Editing a nanobody against a bacterial thioredoxin

The target was thioredoxin from Pseudonocardiaceae, possibly one domain of the protein.

Target sequence: MLATLAPAGAAPATGEENIVEVTADNYDSVINSSADKLVIFDFNATWCGPCQQMKPVIEKLAKEGADAGKWTLASVDVDKNGPIADKYGIQYIPTLIPVRNKAELADSRQIGFDTDGGEATLTKYIEDQLAKG

Starting nanobody, numbered sequentially along the chain: QVQLQESGGGLVQAGDSLRLSCTTSGSTFSENISGWFRQAPGEEREFGASIDSGGSTKYADSVKGRFTISRDNAKNTVYLQMNSLKAEDTAVYYCAALVYDPGSSYGYRTYWGQGTQVTVSS

Computed backbone of the complex, before any changes:
Amino acid sequence: MLATLAPAGAAPATGEENIVEVTADNYDSVINSSADKLVIFDFNATWCGPCQQMKPVIEKLAKEGADAGKWTLASVDVDKNGPIADKYGIQYIPTLIPVRNKAELADSRQIGFDTDGGEATLTKYIEDQLAKG
Amino acid sequence: QVQLQESGGGLVQAGDSLRLSCTTSGSTFSENISGWFRQAPGEEREFGASIDSGGSTKYADSVKGRFTISRDNAKNTVYLQMNSLKAEDTAVYYCAALVYDPGSSYGYRTYWGQGTQVTVSS
């Protein structure tokens, strides 16, 4: 029997599927998925304090925020992914870049992270990018 | 404009100590996040240690307890004290800085030094 017993109402989603760590091996798959739903790249580094302060906040929004499931958080460590960072011309971190249909949305980069009200700012940012249909 | 200059690399024997220095010009050093990375031949560049403007440090597990990062704001210099060196510590060591740009709303720009070779013979 190939059919697994699916529970009525489906298993609760954890939101982990909304987040991907980008590598050279999966970059094409991640960019191709932007044809189906918004991908927001998060260019960051482990030693960047503001990046690490932003990470739990934006991950929470991807997993359980009001718009969870409508977009993918694609984390890019710039120290491990130089060619990808170069492709996007990354000069500052953290930098968020929204992509649809394999194309970066015009004038939509978010640079930096202000811990004062940062979750509200990121929530609004995500909603703004989702509205750009 | 921002320039990082490493010094102190060389050839040492396993068990020896070595101190690397990295001097920064062209920025407000006291506000930078400074770090040391290393790259062995054929491998990815890997994080070693970092120190932020407040003096808080972070270390990779492979060097924790053996390496100490410190900074001297008066000399615009960050140091990496490397103790109990092992052959596997052989690499080019790169100084790096995340330089705060007030016009970018808490964005940091990354600068790299040219690297200094550390070779540990067994």

All structures and binding effects described here were computed, not measured.

The first step introduced Ser50Phe + Leu98Ile + Gly107Thr + Arg109Tyr into the starting nanobody and greatly loosened its predicted binding. Beforehand, binder Ser50 and Leu98 had rested against target Trp47, and binder Arg109 against target Gln91 and Tyr92. The variant could not be placed reliably on the target, so no single edit could be blamed.

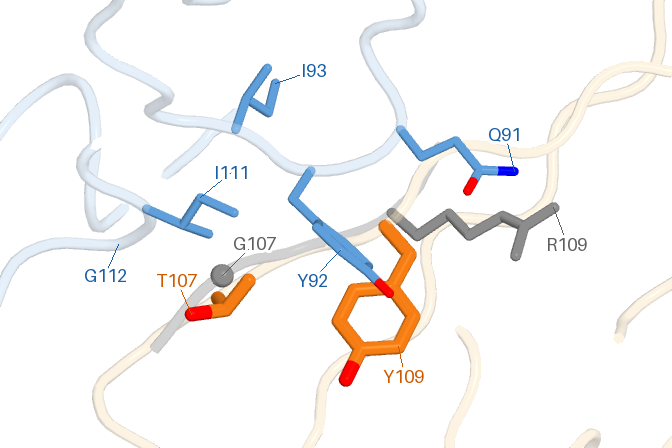
Gly107Thr and Arg109Tyr near target Gln91, Tyr92 and Ile93, with old side chains in gray, new ones in orange and target residues in blue. The close-ups each come from a single predicted structure, whose polar contacts are dashed; the text goes by what most predictions agree on, which may be fewer bonds.

Gly35Val + Ala96Val + Tyr108Trp was predicted to fall far below the starting design. Binder Gly35 and Ala96 had lain by target Trp47, while Tyr108, in the CDR3 loop, had met target Pro50 and Ile93. Every edit added bulk, which may have crowded the interface, but no dependable model of the complex emerged to show this.

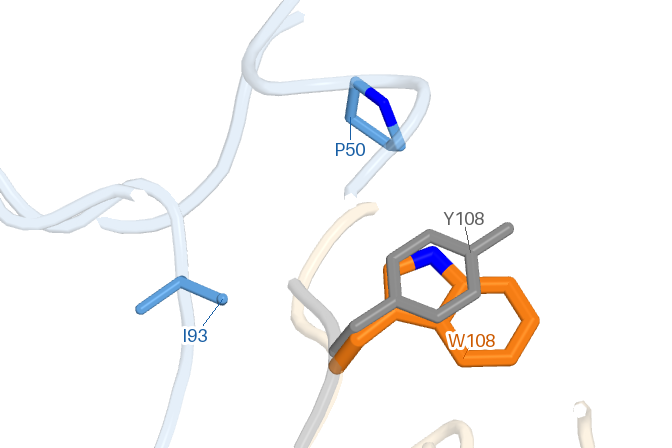
Tyr108Trp beside target Pro50 and Ile93.

With Ile33Thr + Ser105Pro + Gly107Ala + Tyr108Glu, the binder was expected to grip the target far better. Glu108 kept the tyrosine's contact with target Pro50 and its backbone hydrogen bond with Ile93, and added a hydrogen bond to the backbone of Gly49. A carboxylate suits exposed backbone amides at the start of a helix, which plausibly helped here.

Binder Thr33 stayed on target Trp47, Ala107 settled against target Tyr92, and Pro105 grazed target Pro50. The unedited binder Tyr106 gained hydrogen bonds with target Phe113 and Asp114, although binder Asp101 lost its bond to Tyr92. The credit belonged to the edits as a group, and all were carried forward in the best design so far.

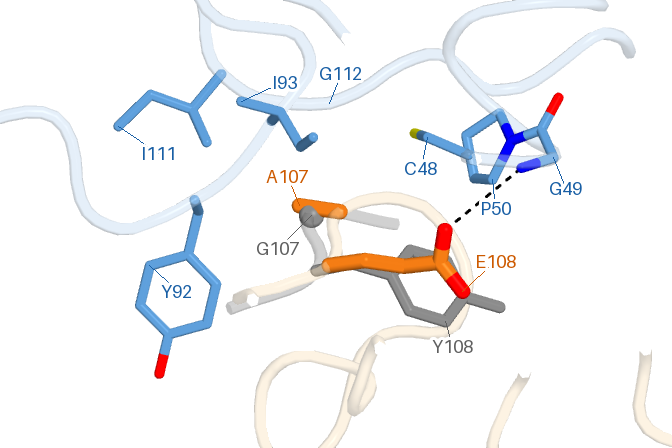
Tyr108Glu and Gly107Ala near target Gly49, Pro50, Tyr92 and Ile93.

Engineered into that design, Tyr106Pro weakened predicted binding and was not kept. The proline preserved the backbone hydrogen bond with target Phe113 and still touched Asp114, but gave up the hydrogen bond to Asp114 and the tyrosine's packing on Gly112 and Phe113. Binder Pro105 picked up Gly112, apparently too little compensation in this setting.

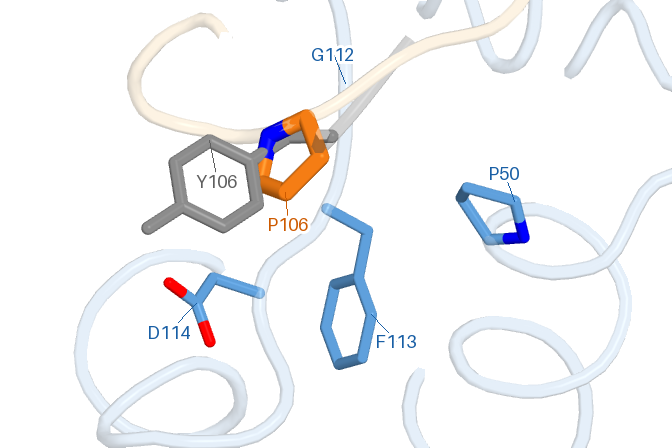
Tyr106Pro beside target Gly112, Phe113 and Asp114.

Computation placed Asp101Arg above the best design so far, and the edit was retained. Both the old and new side chains lay against target Tyr92, where binder Pro102 now made contact and Ala107 eased away. Arginine's long chain and flat, positive tip probably suit an aromatic ring better than a short carboxylate does, and may also suit this acidic target.

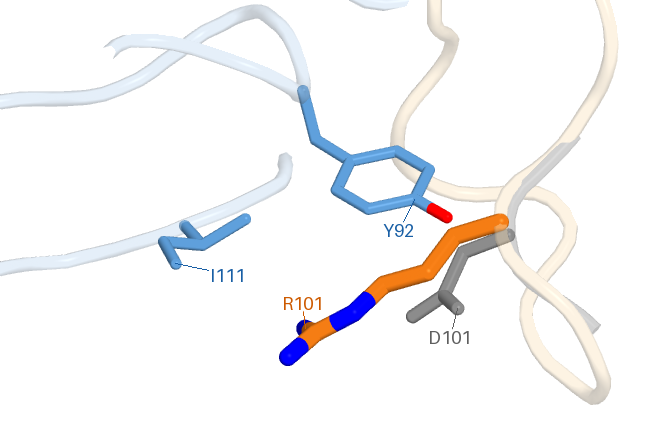
Asp101Arg near target Tyr92 and Ile111.

With Leu98Phe, the modelled grip became far worse. Binder Leu98 had touched target Trp47 and Cys48, whereas phenylalanine reached only Trp47. Binder Thr33 and Ser50 also lost Trp47, and the framework residue Phe37 lost target Asp79. The larger, rigid ring seemed to disturb the fit of the whole cluster around the tryptophan.

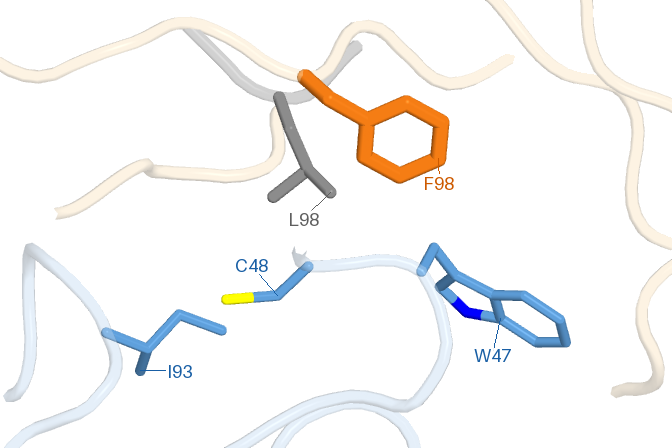
Leu98Phe near target Trp47, Cys48 and Ile93.

The next step, Ala97Leu + Tyr106Phe + Ala107Ile, sharply reduced predicted binding. It removed the hydroxyl from binder Tyr106 and enlarged alanines that had only brushed the target, Ala97 near Trp47 and Ala107 near Pro50, Tyr92 and Ile93. Those light contacts may not have meant spare room, though the variant's placement was too uncertain to tell.

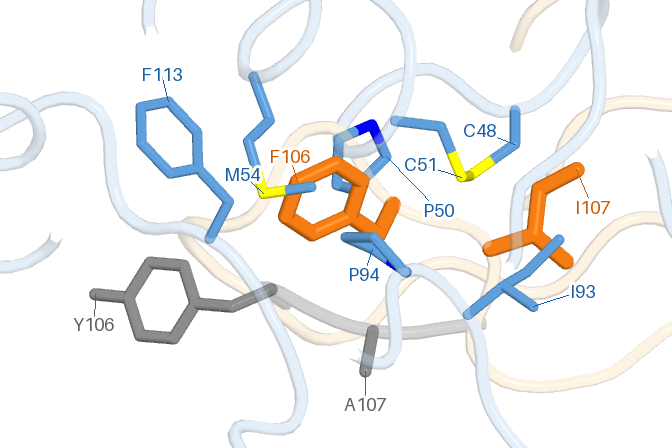
Tyr106Phe and Ala107Ile, laid onto the earlier design's pose, near target Pro50, Ile93, Pro94 and Phe113.

Thr33Leu + Arg101Ile + Pro102Val + Arg109Gln came out far below the best design so far in the predictions. Binder Thr33 had touched target Trp47, and the other edited residues had all lain against target Tyr92. Reworking the tyrosine's surroundings while removing positive charge may have been costly, but there was no trustworthy complex in which to check.

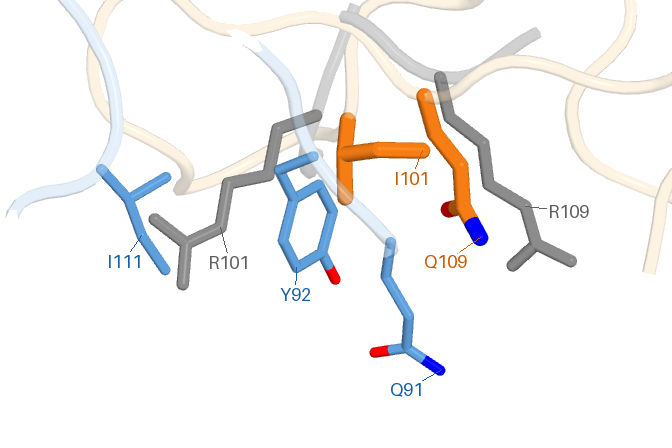
Arg109Gln and Arg101Ile near target Gln91, Tyr92 and Ile111.

With Pro102Asn, the binder was predicted to hold the target about as well as before. The proline's contact with target Tyr92 disappeared, the asparagine found no lasting partner, and binder Tyr106 slipped off target Gly112. These contacts therefore appeared dispensable. As the edit offered no gain, Pro102 stayed.

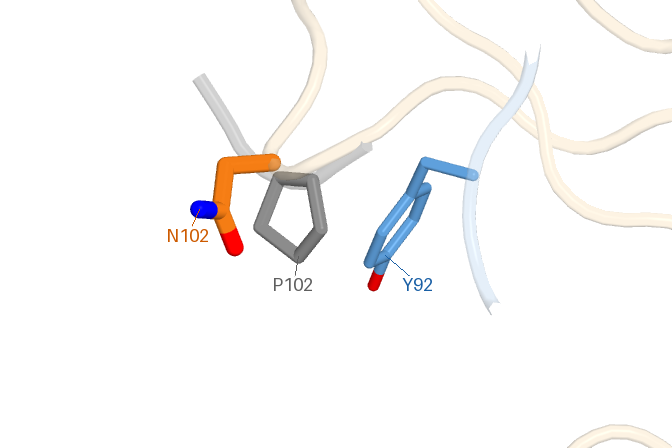
Pro102Asn beside target Tyr92.

Introducing Leu98Phe + Arg101Lys + Tyr106Lys loosened computed binding by a wide margin. Binder Lys101 touched target Tyr92 and Ile111, and Lys106 kept the backbone bond with target Phe113 while shifting its packing to Pro50. However, binder Phe98 again missed target Cys48, and binder Thr33, Phe47 and Ser50 came away from Trp47. This resembled Leu98Phe alone, so the lysines could not be judged separately.

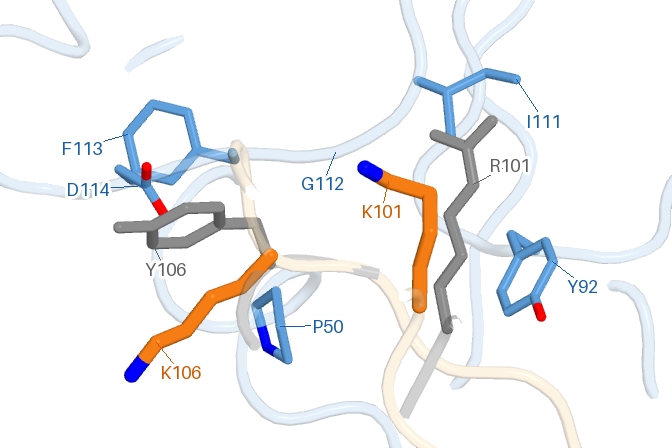
Tyr106Lys and Arg101Lys near target Pro50, Tyr92, Ile111, Phe113 and Asp114.

Glu108Trp was predicted to bind far less well than the best design so far. Tryptophan retained the contact with target Pro50 and the backbone bond with Ile93, but lost the hydrogen bond to Gly49, and binder Tyr106 lost its bond to target Asp114. Like the original tyrosine, it offered a ring where the target's backbone seemed to prefer a carboxylate. This lone edit supported a real role for Glu108 in the earlier gain.

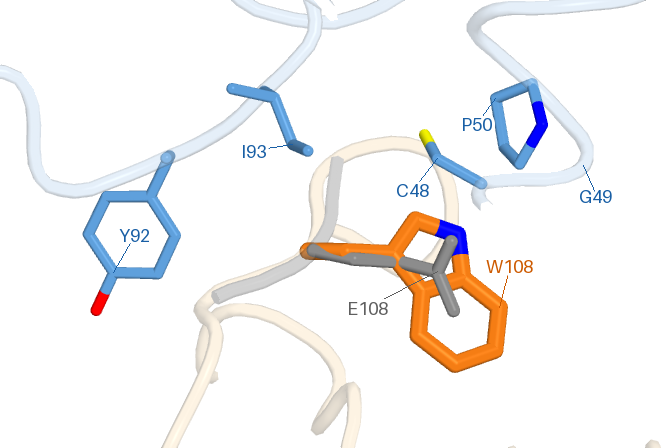
Glu108Trp near target Gly49, Pro50 and Ile93.

With Leu98Val + Arg101Ile + Tyr106Leu + Arg109His, the expected grip was much poorer. Binder Ile101 and His109 still met target Tyr92, but the shorter Val98 no longer reached target Cys48, and Leu106 lost target Asp114. Binder Thr33 left Trp47, and binder Lys58 lost its hydrogen bond to the backbone of target Thr46. A poorer fit around Trp47 was one plausible cause among several.

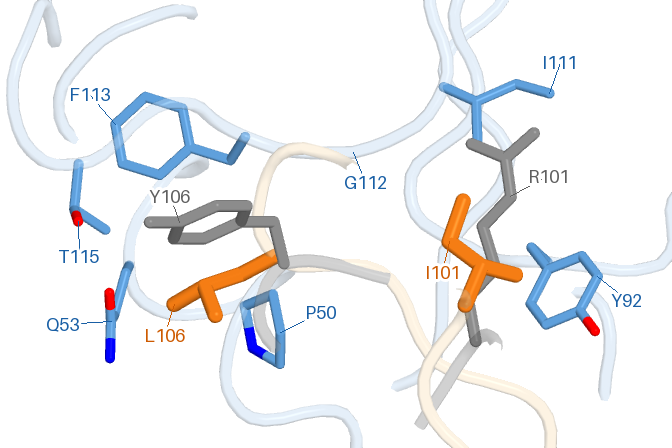
Tyr106Leu and Arg101Ile near target Pro50, Tyr92, Ile111 and Phe113.

Adding Thr33Leu + Ala96Gln + Tyr106Asp + Ala107Gly weakened predicted binding severely. The edits enlarged binder residues that had touched target Trp47, put a negative charge where Tyr106 had bonded to target Asp114, and made CDR3 more flexible. Crowding, repulsion or loop disorder could each have contributed, and no reliable binding arrangement was found.

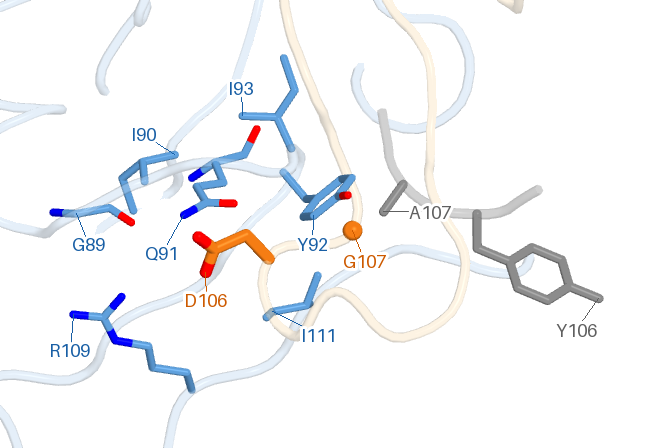
Tyr106Asp and Ala107Gly, laid onto the earlier design's pose, with target Gln91, Tyr92, Ile93 and Ile111.

Ser50Phe + Lys58Arg + Ala96Met + Leu98Val landed far beneath the best design so far in computed binding. Binder Ser50, Ala96 and Leu98 had all helped to cradle target Trp47, with Lys58 bonded to the adjacent Thr46. The new contacts could not be resolved, but large side chains at binder positions 50 and 96 may have taken space that the tryptophan needed.

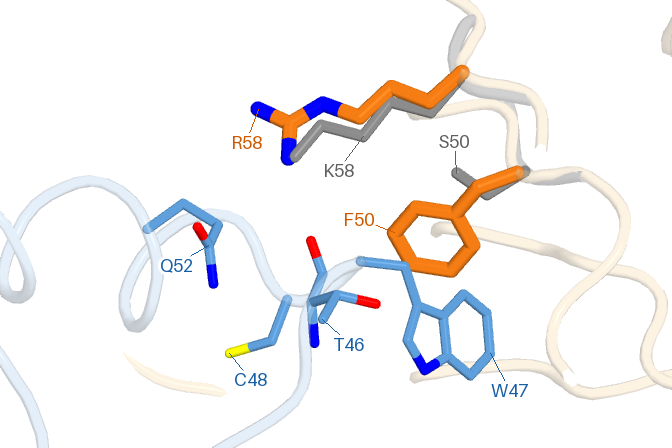
Lys58Arg and Ser50Phe, laid onto the earlier design's pose, near target Thr46, Trp47 and Cys48.

With Lys58Leu + Tyr100Pro + Tyr106Pro, the binder was predicted to grip better, and this became the best design so far. Neither Leu58 nor Pro100 made steady contact with the target, so the bond to Thr46 was lost. Binder Pro106 lay against target Pro50 and Asp114 and kept the backbone bond with Phe113. Binder Pro105 met target Gly112 and Phe113, and Arg101 gained a hydrogen bond to the backbone of target Ile111.

Tyr106Pro alone had been unfavorable, so its effect apparently depended on context, which now also included Arg101. The prolines may together have stiffened CDR3 in a suitable shape, but no variant isolated the cause.

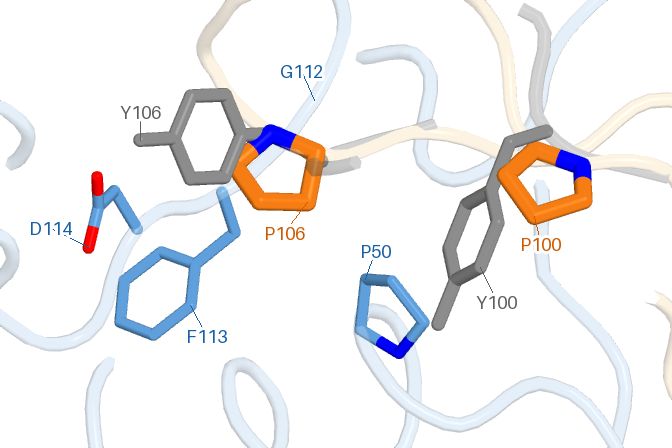
Tyr106Pro and Tyr100Pro near target Pro50, Gly112, Phe113 and Asp114.

Built into this new design, Ala107Leu + Arg109Glu + Thr110Asp greatly loosened predicted binding. Binder Ala107 had rested on target Tyr92, Arg109 had hydrogen bonded to target Gln91, and Thr110 had only skimmed the surface. Extra bulk at position 107, or added negative charge facing an acidic protein, might explain the loss, although the complex could not be modelled with confidence.

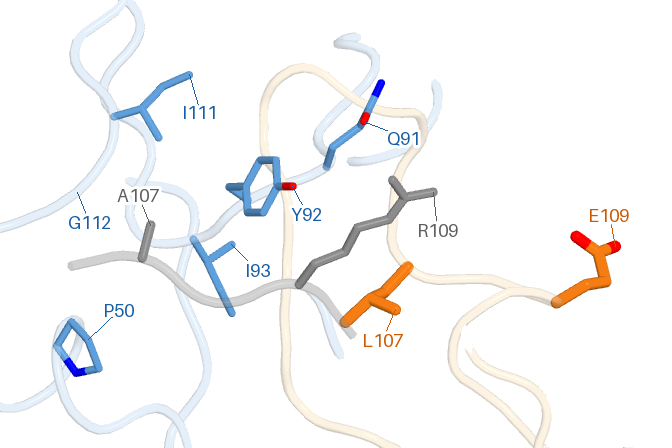
Ala107Leu and Arg109Glu, laid onto the earlier design's pose, near target Gln91, Tyr92 and Ile93.

The prediction for Pro105Lys + Arg109Tyr + Thr110Tyr was far below that for the best design so far. Binder Lys105 kept target Gly112 but lost Phe113, and Tyr109 lay on target Gln91 and Tyr92 without the arginine's hydrogen bond. Yet binder Tyr110 gained packing on target Trp47, Val78 and Asp79, with hydrogen bonds to Asp79 and Gln91. The contacts alone did not explain so large a drop; losing the proline's rigidity may have mattered.

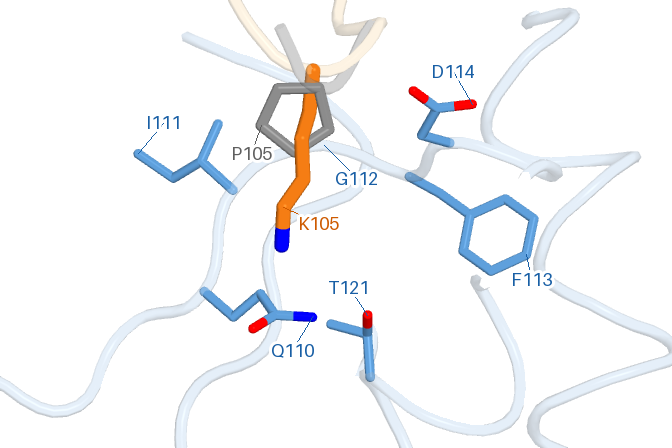
Pro105Lys near target Gly112, Phe113 and Asp114.

With Arg109Ser, the modelled grip was about the same, and the edit was not adopted. Serine still touched target Tyr92 and hydrogen bonded to the backbone of Gln91, while binder Pro105 gained contact with target Asp114. Neither length nor positive charge seemed essential at binder position 109.

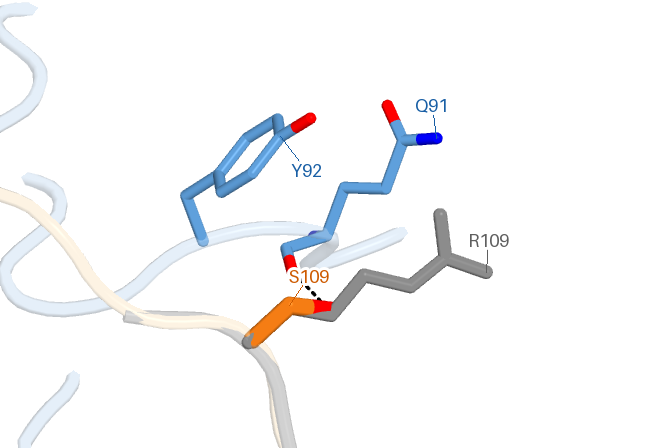
Arg109Ser beside target Gln91 and Tyr92.

The best design overall carried Ile33Thr + Lys58Leu + Tyr100Pro + Asp101Arg + Ser105Pro + Tyr106Pro + Gly107Ala + Tyr108Glu. It was predicted to bind far better than the starting nanobody, with a confidently modelled interface.

Final sequence: QVQLQESGGGLVQAGDSLRLSCTTSGSTFSENTSGWFRQAPGEEREFGASIDSGGSTLYADSVKGRFTISRDNAKNTVYLQMNSLKAEDTAVYYCAALVPRPGSPPAERTYWGQGTQVTVSS

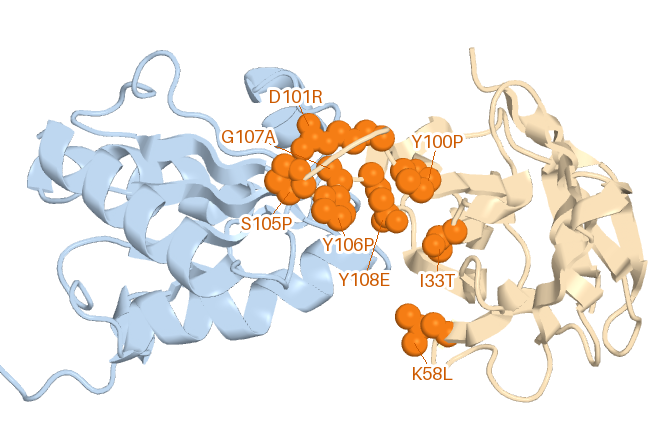
The whole final complex, with the target in pale blue, the binder in pale orange and side chains that differ from the start as orange spheres.

Taken together, the predictions favored a binder that cradled target Trp47 with small side chains at positions 33, 50 and 96, framework phenylalanines at 37 and 47, and a leucine at 98 that also reached target Cys48. They favored glutamate at binder position 108, bonded to the backbone of target Gly49 and paired through its own backbone with Ile93. Along target Tyr92 and Ile111 to Asp114, they favored arginine over aspartate at binder position 101, a compact alanine at 107, and a proline-rich loop holding the backbone bond to Phe113. Binder positions 102 and 109 tolerated small polar replacements.

The clearest things to avoid, according to the predictions, were phenylalanine at binder position 98 and tryptophan at 108, along with proline at 106 without its accompanying changes. Bulky residues at 50, 96 and 107 also accompanied large predicted losses, though only in combination with other edits. The target appeared to reward a close fit around Trp47 and well-placed hydrogen bonds to its backbone more than added bulk.